# Designing a minibinder against a bacterial GIY-YIG domain protein

The target is a bacterial GIY-YIG domain-containing protein.

Target sequence: MAYFVYILRTSSNTLYTGQTSNLGRRLKDHKEKSSRSAKYIRYFPSFELVYTETFPSRIGAMRRELQLKRWPKAKKEALISSDLKLLKEL

Starting minibinder sequence: SILRVYIDNDDKDEVARIIAKALLELPNYPALVITLRANGKRATMPIVYDPNATIEDYVDAMAEQLAAFGVLGLSKEEVRRKLLEKARELQ

Co-folded model of the target and the binder:
């Protein structure tokens, strides 16, 4: 079973980092703005999935999610764009 | 060294062929990073090599990600079927 870390870009151009074992269901929850959706995401009119990572374990995905949540936006943008030189500098 | 694959192509069959080839080569590397541009959308998908995973496991994870991104306009099952088809053709 695979676990995913993902990044959403909101309609206000902010970034949200999450973790799930089921991307399709999690994105549906966010899009429908259900009670299971993140409070932050429900505030915005829309969002787009811009990044995913796959992990063999939940703990690995959880560690990565926490790491990415602490990154400044510019560093996450470098990760999203696959700019390894810029990412290394940030 | 990490296997890096950049794809800029709207052709679903060609994209699937390139991805399937990369997944088959993945055991020779510690990780794979796929950057895909298609249909005005972009997806970046790193995958860490797991010696306990099968090609079907990677295909399932890739299909879920590609369907979630929507870059190919295909459902998870359509992507999965296409990737497995191309993987068998390449073996």
């Amino acid at each position: 079973m695979a676990y995913f870390v993902y990044i959403l870009r909101t309609s206000s151009n902010t970034l949200y980092t999450g973790q799930t074992s089921n991307l399709g269901r999690r994105l549906k929850d966010h899009k429908e703005k259900s009670s299971r959706s993140a409070k932050y995401i429900r505030y915005f009119p829309s969002f787009e999935l811009v990044y995913t990572e796959t992990f063999p374990s939940r703990i690995g995905a959880m560690r990565r999610e926490l790491q990415l949540k602490r990154w400044p936006k510019a560093k996450k943008e470098a990760l999203i764009s696959s700019d390894l030189k810029l990412l290394k500098e940030l | 060294s990490i296997l890096r694959v950049y794809i800029d192509n709207d052709d679903k069959d060609e994209v699937a062929r390139i991805i399937a080839k990369a997944l088959l080569e993945l055991p020779n590397y510690p990780a794979l990073v796929i950057t895909l541009r298609a249909n005005g959308k972009r997806a970046t998908m790193p995958i860490v090599y797991d010696p306990n995973a099968t090609i079907e496991d990677y295909v399932d994870a890739m299909a879920e990600q590609l369907a979630a991104f929507g870059v190919l306009g295909l459902s998870k099952e359509e992507v999965r079927r296409k990737l497995l088809e191309k993987a068998r053709e390449l073996q």

Every structure and every effect on binding described here is a computed prediction rather than a measurement.

## 1. Arg4Thr and Glu64Arg

With Arg4Thr and Glu64Arg in the binder, the predicted interaction with the target suffers. The comparison is with the template, meaning the best design so far, which for now is the starting sequence. One change removes a positive charge from the binder's first strand, and the other reverses a charge on its second helix. Neither design can be placed reliably on the target, so contacts cannot explain the loss, and both changes are dropped.

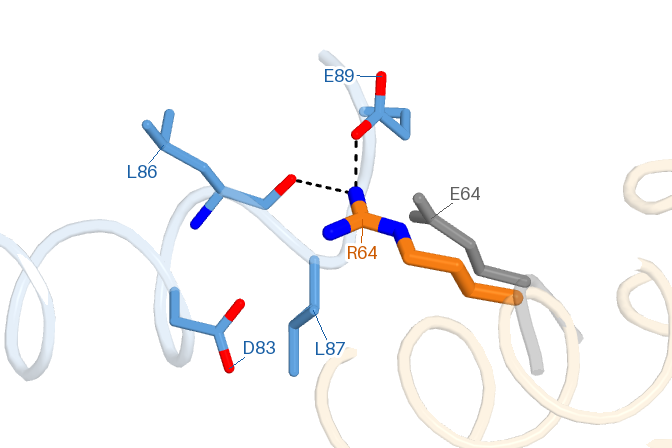
Glu64Arg near target Asp83, Leu86, Leu87 and Glu89, with the old binder laid onto the new pose, the old side chain gray, the new one orange and target residues blue. These views use one predicted model apiece and draw its polar contacts as dashes; a bond that most other predictions lack is treated as absent in the text.

## 2. Glu64Ser

The Glu64Ser variant is predicted to bind less strongly than the template. Serine is shorter than glutamate, uncharged and less inclined to form a helix. Any of these differences might matter in the second helix, but there is no dependable binding mode to decide among them. The binder keeps Glu64.

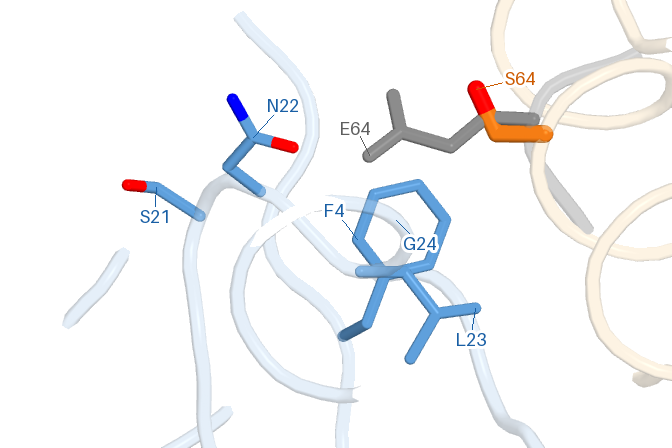
Glu64Ser with target Phe4, Ser21, Asn22, Leu23 and Gly24.

## 3. Arg42Thr

For this binder, Arg42Thr is expected to hinder binding. A long, positive side chain on the third strand gives way to a short, branched, neutral one. Threonine generally suits strands, yet that brings no advantage here. The docking is too uncertain to supply a reason, and Arg42 stays.

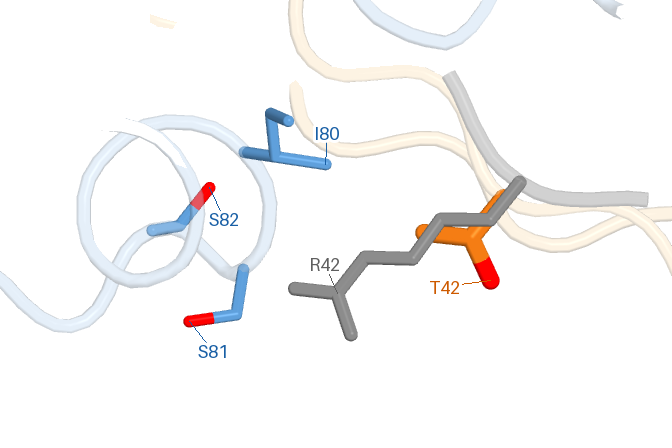
Arg42Thr beside target Ile80, Ser81 and Ser82.

## 4. Thr44His and Phe69Ser

The variant with Thr44His and Phe69Ser is expected to show weaker binding than the template. It puts an imidazole ring on the binder's third strand and takes a large hydrophobic ring from its second helix. Losing that nonpolar surface could be costly, but the contacts are unresolved and the two effects cannot be separated. Neither change is kept.

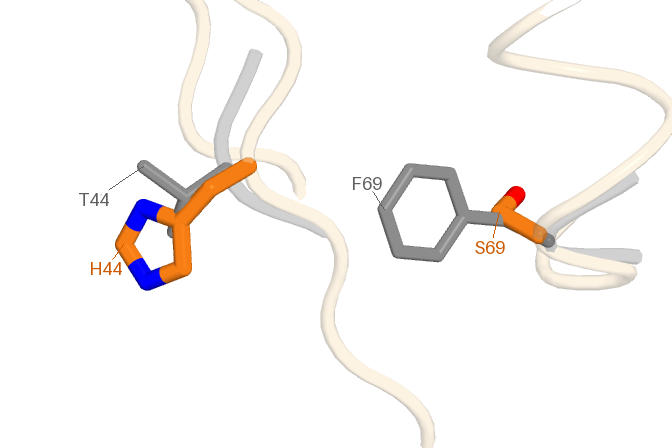
Thr44His and Phe69Ser, with the old binder superimposed on the new pose and no target residue near enough to draw.

## 5. Thr44Glu

The modelled affinity of the Thr44Glu variant is lower than that of the template. Position 44 now changes alone, so it is sensitive in its own right. Glutamate adds a negative charge and lacks the branching near the backbone that suits threonine to a strand. Either could be responsible, though no trustworthy pose confirms it. Thr44 is retained.

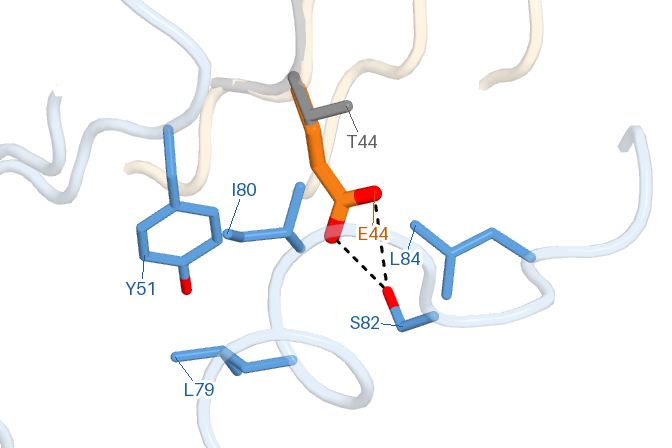
Thr44Glu among target Tyr51, Leu79, Ile80, Ser82 and Leu84.

## 6. Gln65Leu and Phe69Met

When binding is computed for Gln65Leu with Phe69Met, the result is a loss relative to the template. These binder positions lie about a turn apart on one face of the second helix. Leucine cannot make glutamine's side-chain hydrogen bonds, and methionine trades a flat ring for a flexible chain. With the interface undefined, neither can be singled out, and the pair is discarded.

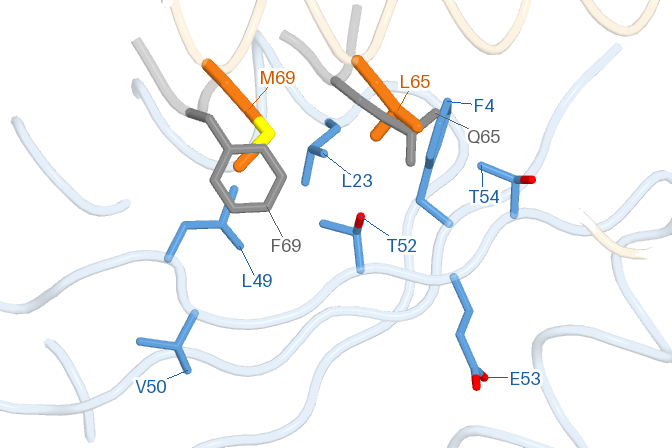
Gln65Leu and Phe69Met with target Phe4, Leu23, Leu49, Val50, Thr52, Glu53 and Thr54.

## 7. Phe69Glu

The computed interaction between the target and the Phe69Glu variant suffers. This change isolates binder position 69, replacing an aromatic ring with a carboxylate that is costly to bury. A need for hydrophobic bulk is a reasonable inference, although neither design docks clearly enough to show what the ring touches. The template keeps Phe69.

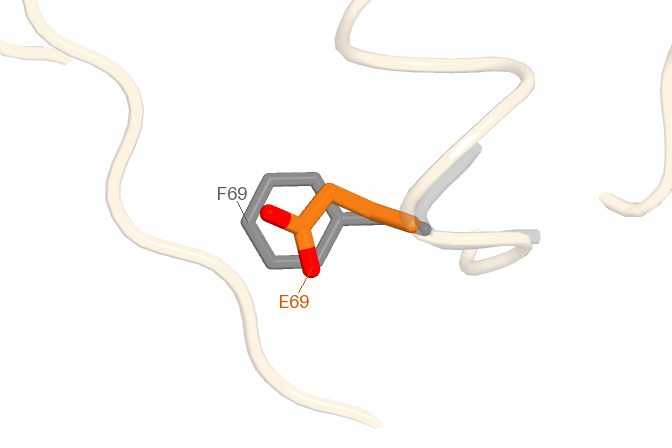
Phe69Glu, with the old binder overlaid on the new pose and no target residue within drawing range.

## 8. Thr35Tyr and Ala68Met

The variant carrying Thr35Tyr and Ala68Met is predicted to bind less strongly. Both changes enlarge a small binder side chain, one on the second strand and one on the second helix. Added bulk needs space to fill, so crowding is possible, but there are no reliable contacts to test the idea. Both changes are left behind.

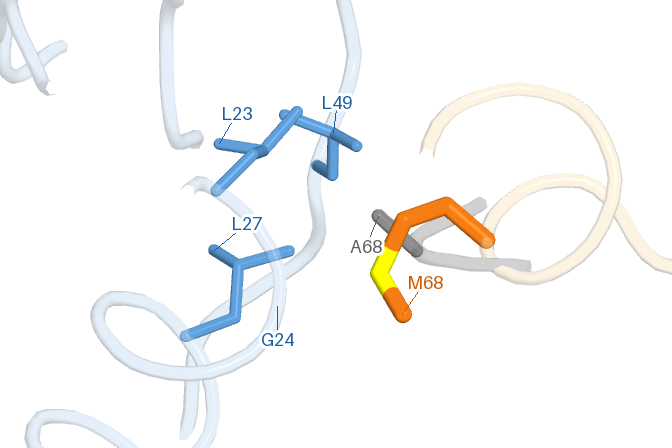
Ala68Met near target Leu23, Gly24, Leu27 and Leu49.

## 9. Arg4Lys and Phe69Met

For this binder, Arg4Lys together with Phe69Met hinders predicted binding. Both are conservative changes, as the first strand keeps its positive charge and the second helix keeps a hydrophobic residue. Side-chain shape may therefore matter at one or both sites, though the uncertain placement leaves the cause open. The template is unchanged.

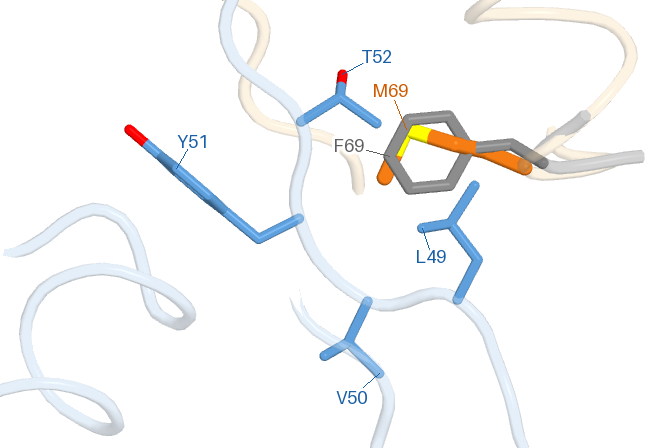
Phe69Met alongside target Leu49, Val50, Tyr51 and Thr52.

## 10. Gln65Ser

The Gln65Ser variant is expected to show binding on par with the template. The side chain on the second helix stays polar but becomes much shorter, which suggests that glutamine's reach adds little in this template. Neither design has a settled position on the target. With nothing gained, Gln65 remains.

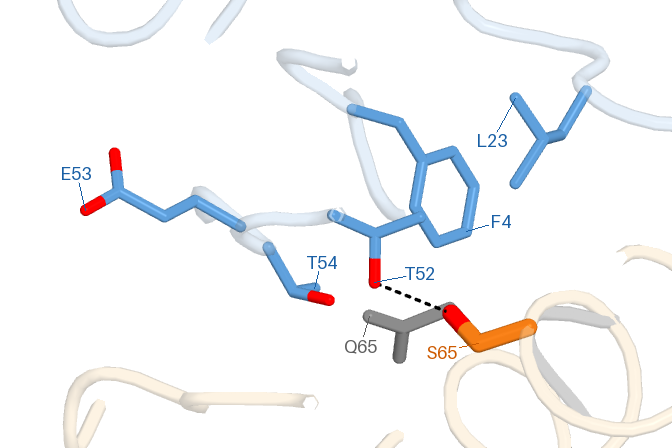
Gln65Ser with target Phe4, Leu23, Thr52, Glu53 and Thr54.

## 11. Arg42Gly

The predicted affinity of the Arg42Gly variant is about the same as the template's. Glycine removes this third-strand side chain altogether, so the setback with Arg42Thr is hard to blame simply on losing arginine's charge or length. Something particular to threonine seems more likely, although the binding mode is still unclear. The change is not adopted.

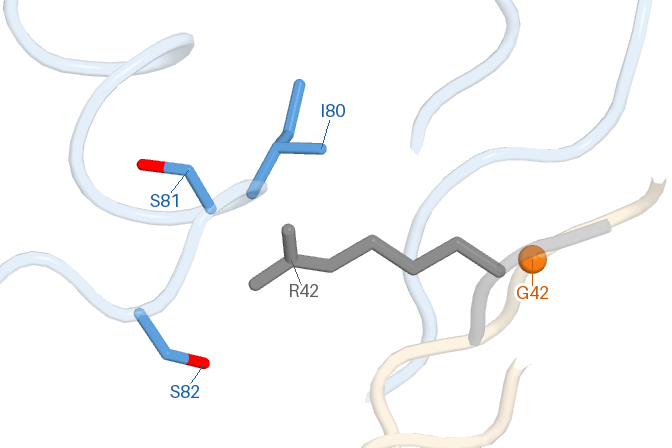
Arg42Gly next to target Ile80, Ser81 and Ser82.

## 12. Gln65Asn and Phe69Glu

For Gln65Asn combined with Phe69Glu, modelled binding shows a loss relative to the template. Asparagine keeps the amide on a shorter stem, while glutamate again puts charge in place of the helix's aromatic ring. Phe69Glu is unfavorable alone and could account for the result, but no firm contacts reveal what asparagine adds. Neither change goes forward.

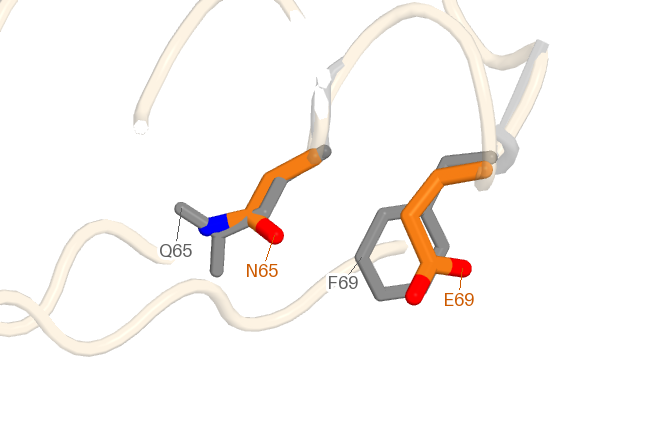
Gln65Asn and Phe69Glu, with the old binder laid onto the new pose and no target residue close enough to show.

## 13. Glu64Pro

The predicted interaction between the target and the Glu64Pro variant suffers. Proline lacks the backbone amide hydrogen that a helix uses for hydrogen bonding, so it may distort the binder's second helix. Serine also loses here, as does arginine in a paired change, so the absence of glutamate may itself matter. The poses are too doubtful to settle this, and Glu64 stays.

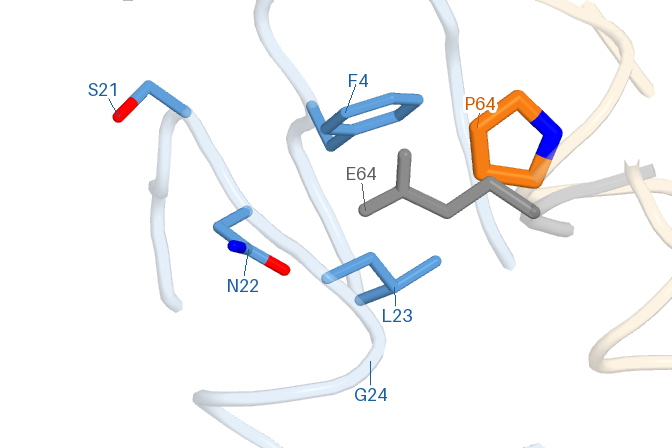
Glu64Pro near target Phe4, Ser21, Asn22, Leu23 and Gly24.

## 14. Asp50Leu

The Asp50Leu variant is predicted to bind about as strongly as the template. A small acidic residue in a binder loop becomes hydrophobic, and the neutral result suggests that its charge is dispensable in this template. No dependable contacts are available for either side chain. Asp50 is kept.

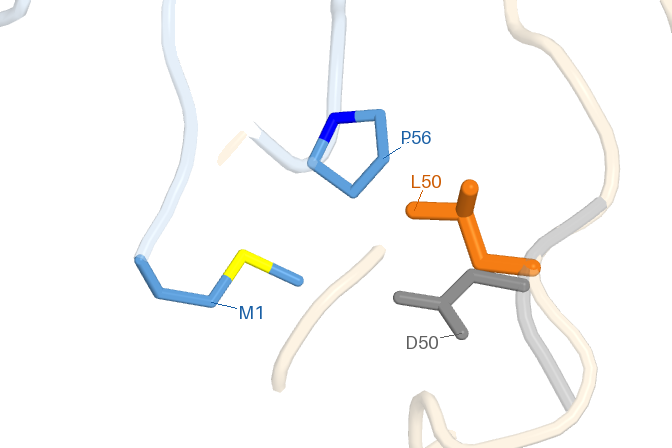
Asp50Leu with target Met1 and Pro56.

## 15. Pro46Lys

For this binder, Pro46Lys is predicted to help binding greatly, and the variant becomes the template. With proline in the third strand, the binder has no well-defined place on the target. With lysine it does: the backbone of Lys46 forms hydrogen bonds with the backbones of target Thr52 and Thr54, and the residue rests against target Glu53.

This is the pattern of two strands pairing side by side. Proline cannot donate a backbone hydrogen bond and fits poorly into a regular strand, so its removal probably frees the binder's strand to pair with the target's. The new positive charge is a less convincing explanation, because it lies close to target Arg64, which is also positive. Only lysine is tried as a replacement, so whether another side chain would serve as well is unknown.

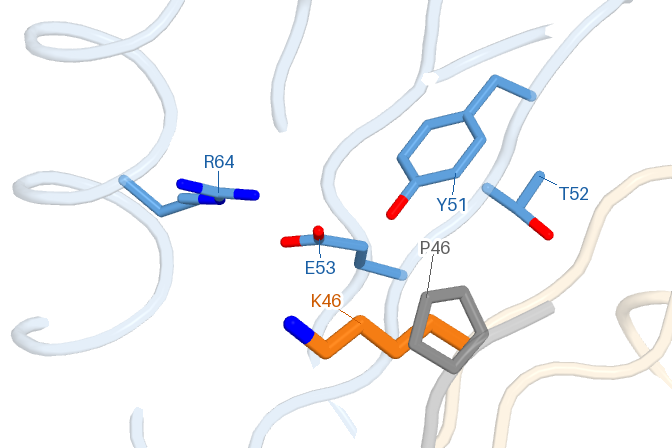
Pro46Lys with target Tyr51, Thr52, Glu53 and Arg64.

## 16. Glu64Lys and Phe69Met

The variant with Glu64Lys and Phe69Met is expected to show weaker binding than the template, which now carries Lys46. In the template, binder Glu64 lies against target Phe4 and Leu23 and hydrogen-bonds to the backbone of Leu23. Lysine keeps only the contact with Phe4. Binder Met69 touches the same target stretch as Phe69 does, namely Leu49, Val50, Tyr51 and Thr52.

Elsewhere, target Ser82 loses its hydrogen bond with binder Thr35 and gains one with binder Arg4, while binder Thr44 gains a backbone hydrogen bond with target Val50. Losing the hold on Leu23 is a plausible cause of the decline, since a carboxylate can accept a hydrogen bond from the backbone and lysine's charged amine cannot. However, methionine may also cover the target strand less snugly than a ring, and neither change is tested alone. Both are dropped.

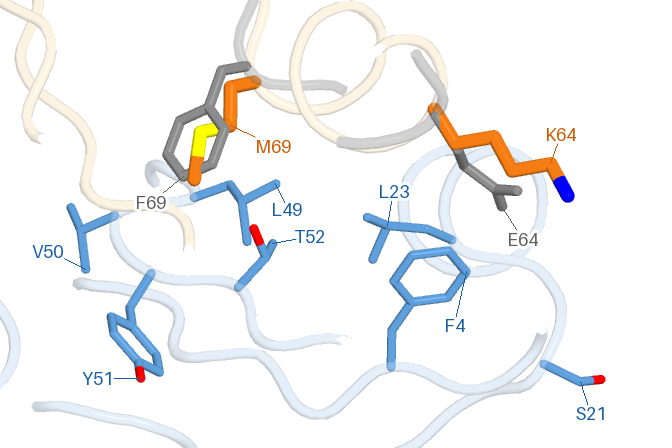
Glu64Lys and Phe69Met with target Phe4, Ser21, Leu23 and Leu49 through Thr52.

## 17. Ile47Met and Val48Pro

With Ile47Met and Val48Pro, the computed affinity for the target is higher than the template's, and both changes join Lys46 in a new template. Beforehand, these third-strand residues make modest contact: binder Ile47 only grazes target Thr54, and binder Val48 leans on target Phe55. Afterwards, Met47 and Pro48 both meet target Met1, and Pro48 also sits against target Thr54.

A flexible methionine and a compact proline ring offer nonpolar surfaces suited to the target's N-terminal methionine, which may explain the gain. Neither change can be credited separately. Proline is apparently acceptable at position 48, perhaps because it lies beyond the backbone pairing made by position 46.

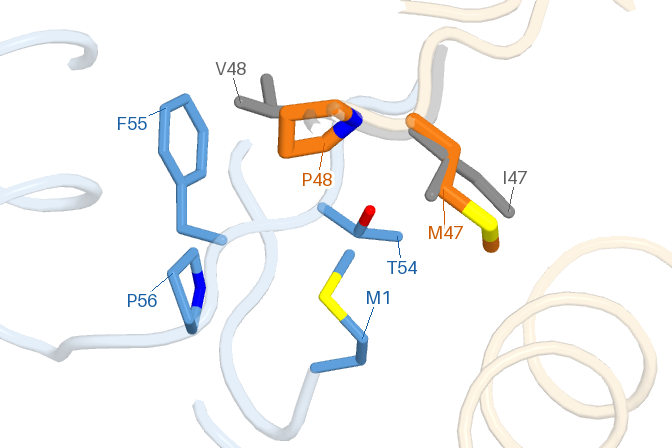
Ile47Met and Val48Pro with target Met1, Thr54, Phe55 and Pro56.

## 18. Thr35Asn

When binding is modelled for the Thr35Asn variant, the result is approximate parity with the template. On the binder's second strand, threonine and asparagine each hydrogen-bond to target Ser82, so an amide seems able to stand in for the hydroxyl. Binder Arg42 loses both its packing against target Ser81 and its hydrogen bond to that residue's backbone. The lack of a clear cost agrees with the neutral result for Arg42Gly. The template keeps Thr35.

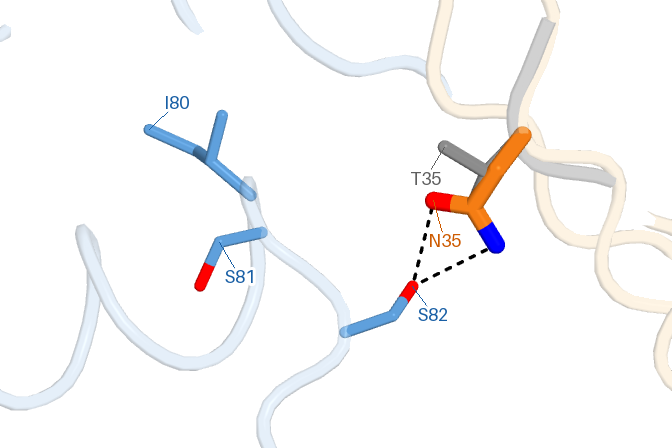
Thr35Asn beside target Ile80, Ser81 and Ser82.

## 19. Arg4Glu

The predicted interaction between the target and the Arg4Glu variant is essentially unaffected. This first-strand binder residue lies against target Leu84 whether it is arginine or glutamate. The contact probably uses the nonpolar stem that both side chains share, which would explain why reversing the charge matters so little. Arg4 is retained.

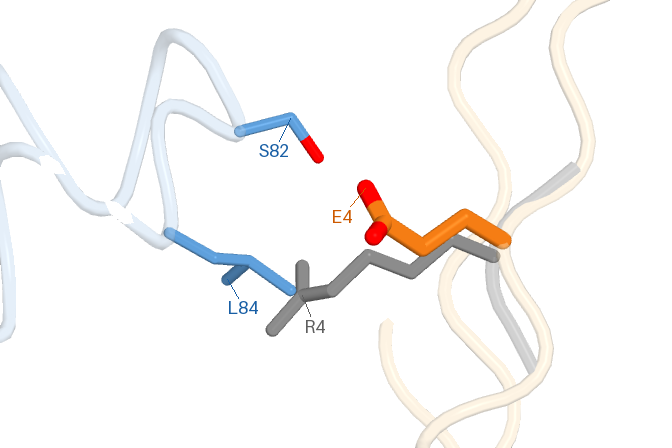
Arg4Glu near target Ser82 and Leu84.

## The final design

The best design overall carries Pro46Lys, Ile47Met and Val48Pro. It is predicted to bind far better than the starting minibinder, and its interface is modelled with confidence.

Final sequence: SILRVYIDNDDKDEVARIIAKALLELPNYPALVITLRANGKRATMKMPYDPNATIEDYVDAMAEQLAAFGVLGLSKEEVRRKLLEKARELQ

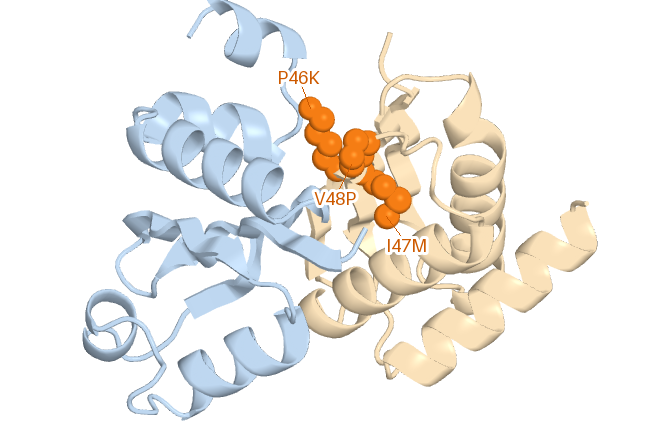
The whole final complex, with the target pale blue, the binder pale orange and the side chains that differ from the start as orange spheres.

## What this target wants from a binder

Above all, the predictions favor a binder strand that pairs with the target strand at Thr52 and Thr54. Binder position 46 appears to need a free backbone amide, which lysine supplies and proline does not. Binder Thr44 extends the pairing with target Thr52, contacts target Tyr51 and Ile80, and hydrogen-bonds to the Ile80 backbone. Threonine is favored over glutamate there. Further along, the predictions favor the nonpolar pair Met47 and Pro48, which join binder Asp50 and Tyr58 around target Met1.

The binder's second helix supplies another contact surface. Its Glu64 engages target Phe4 and Leu23, its Ala68 touches target Leu23, and its Phe69 covers target Leu49 through Thr52. Its Gln65 contacts target Phe4, Thr52 and Thr54, with a hydrogen bond to Thr52. The predictions favor keeping glutamate at 64 and the aromatic ring at 69, since every variant that alters either fares worse. A polar residue at 65 and a small one at 68 are more tentative preferences, because the unfavorable replacements there occur only in pairs.

Other binder positions look more forgiving. Position 35 accepts threonine or asparagine as a partner for target Ser82, and position 4 accepts either charge against target Leu84. Glycine at 42 and leucine at 50 are tolerated, though both are tried only in the starting design, whose pose is uncertain. The main choices that the predictions disfavor are proline at 46, glutamate at 44 or 69, serine or proline at 64, and threonine at 42.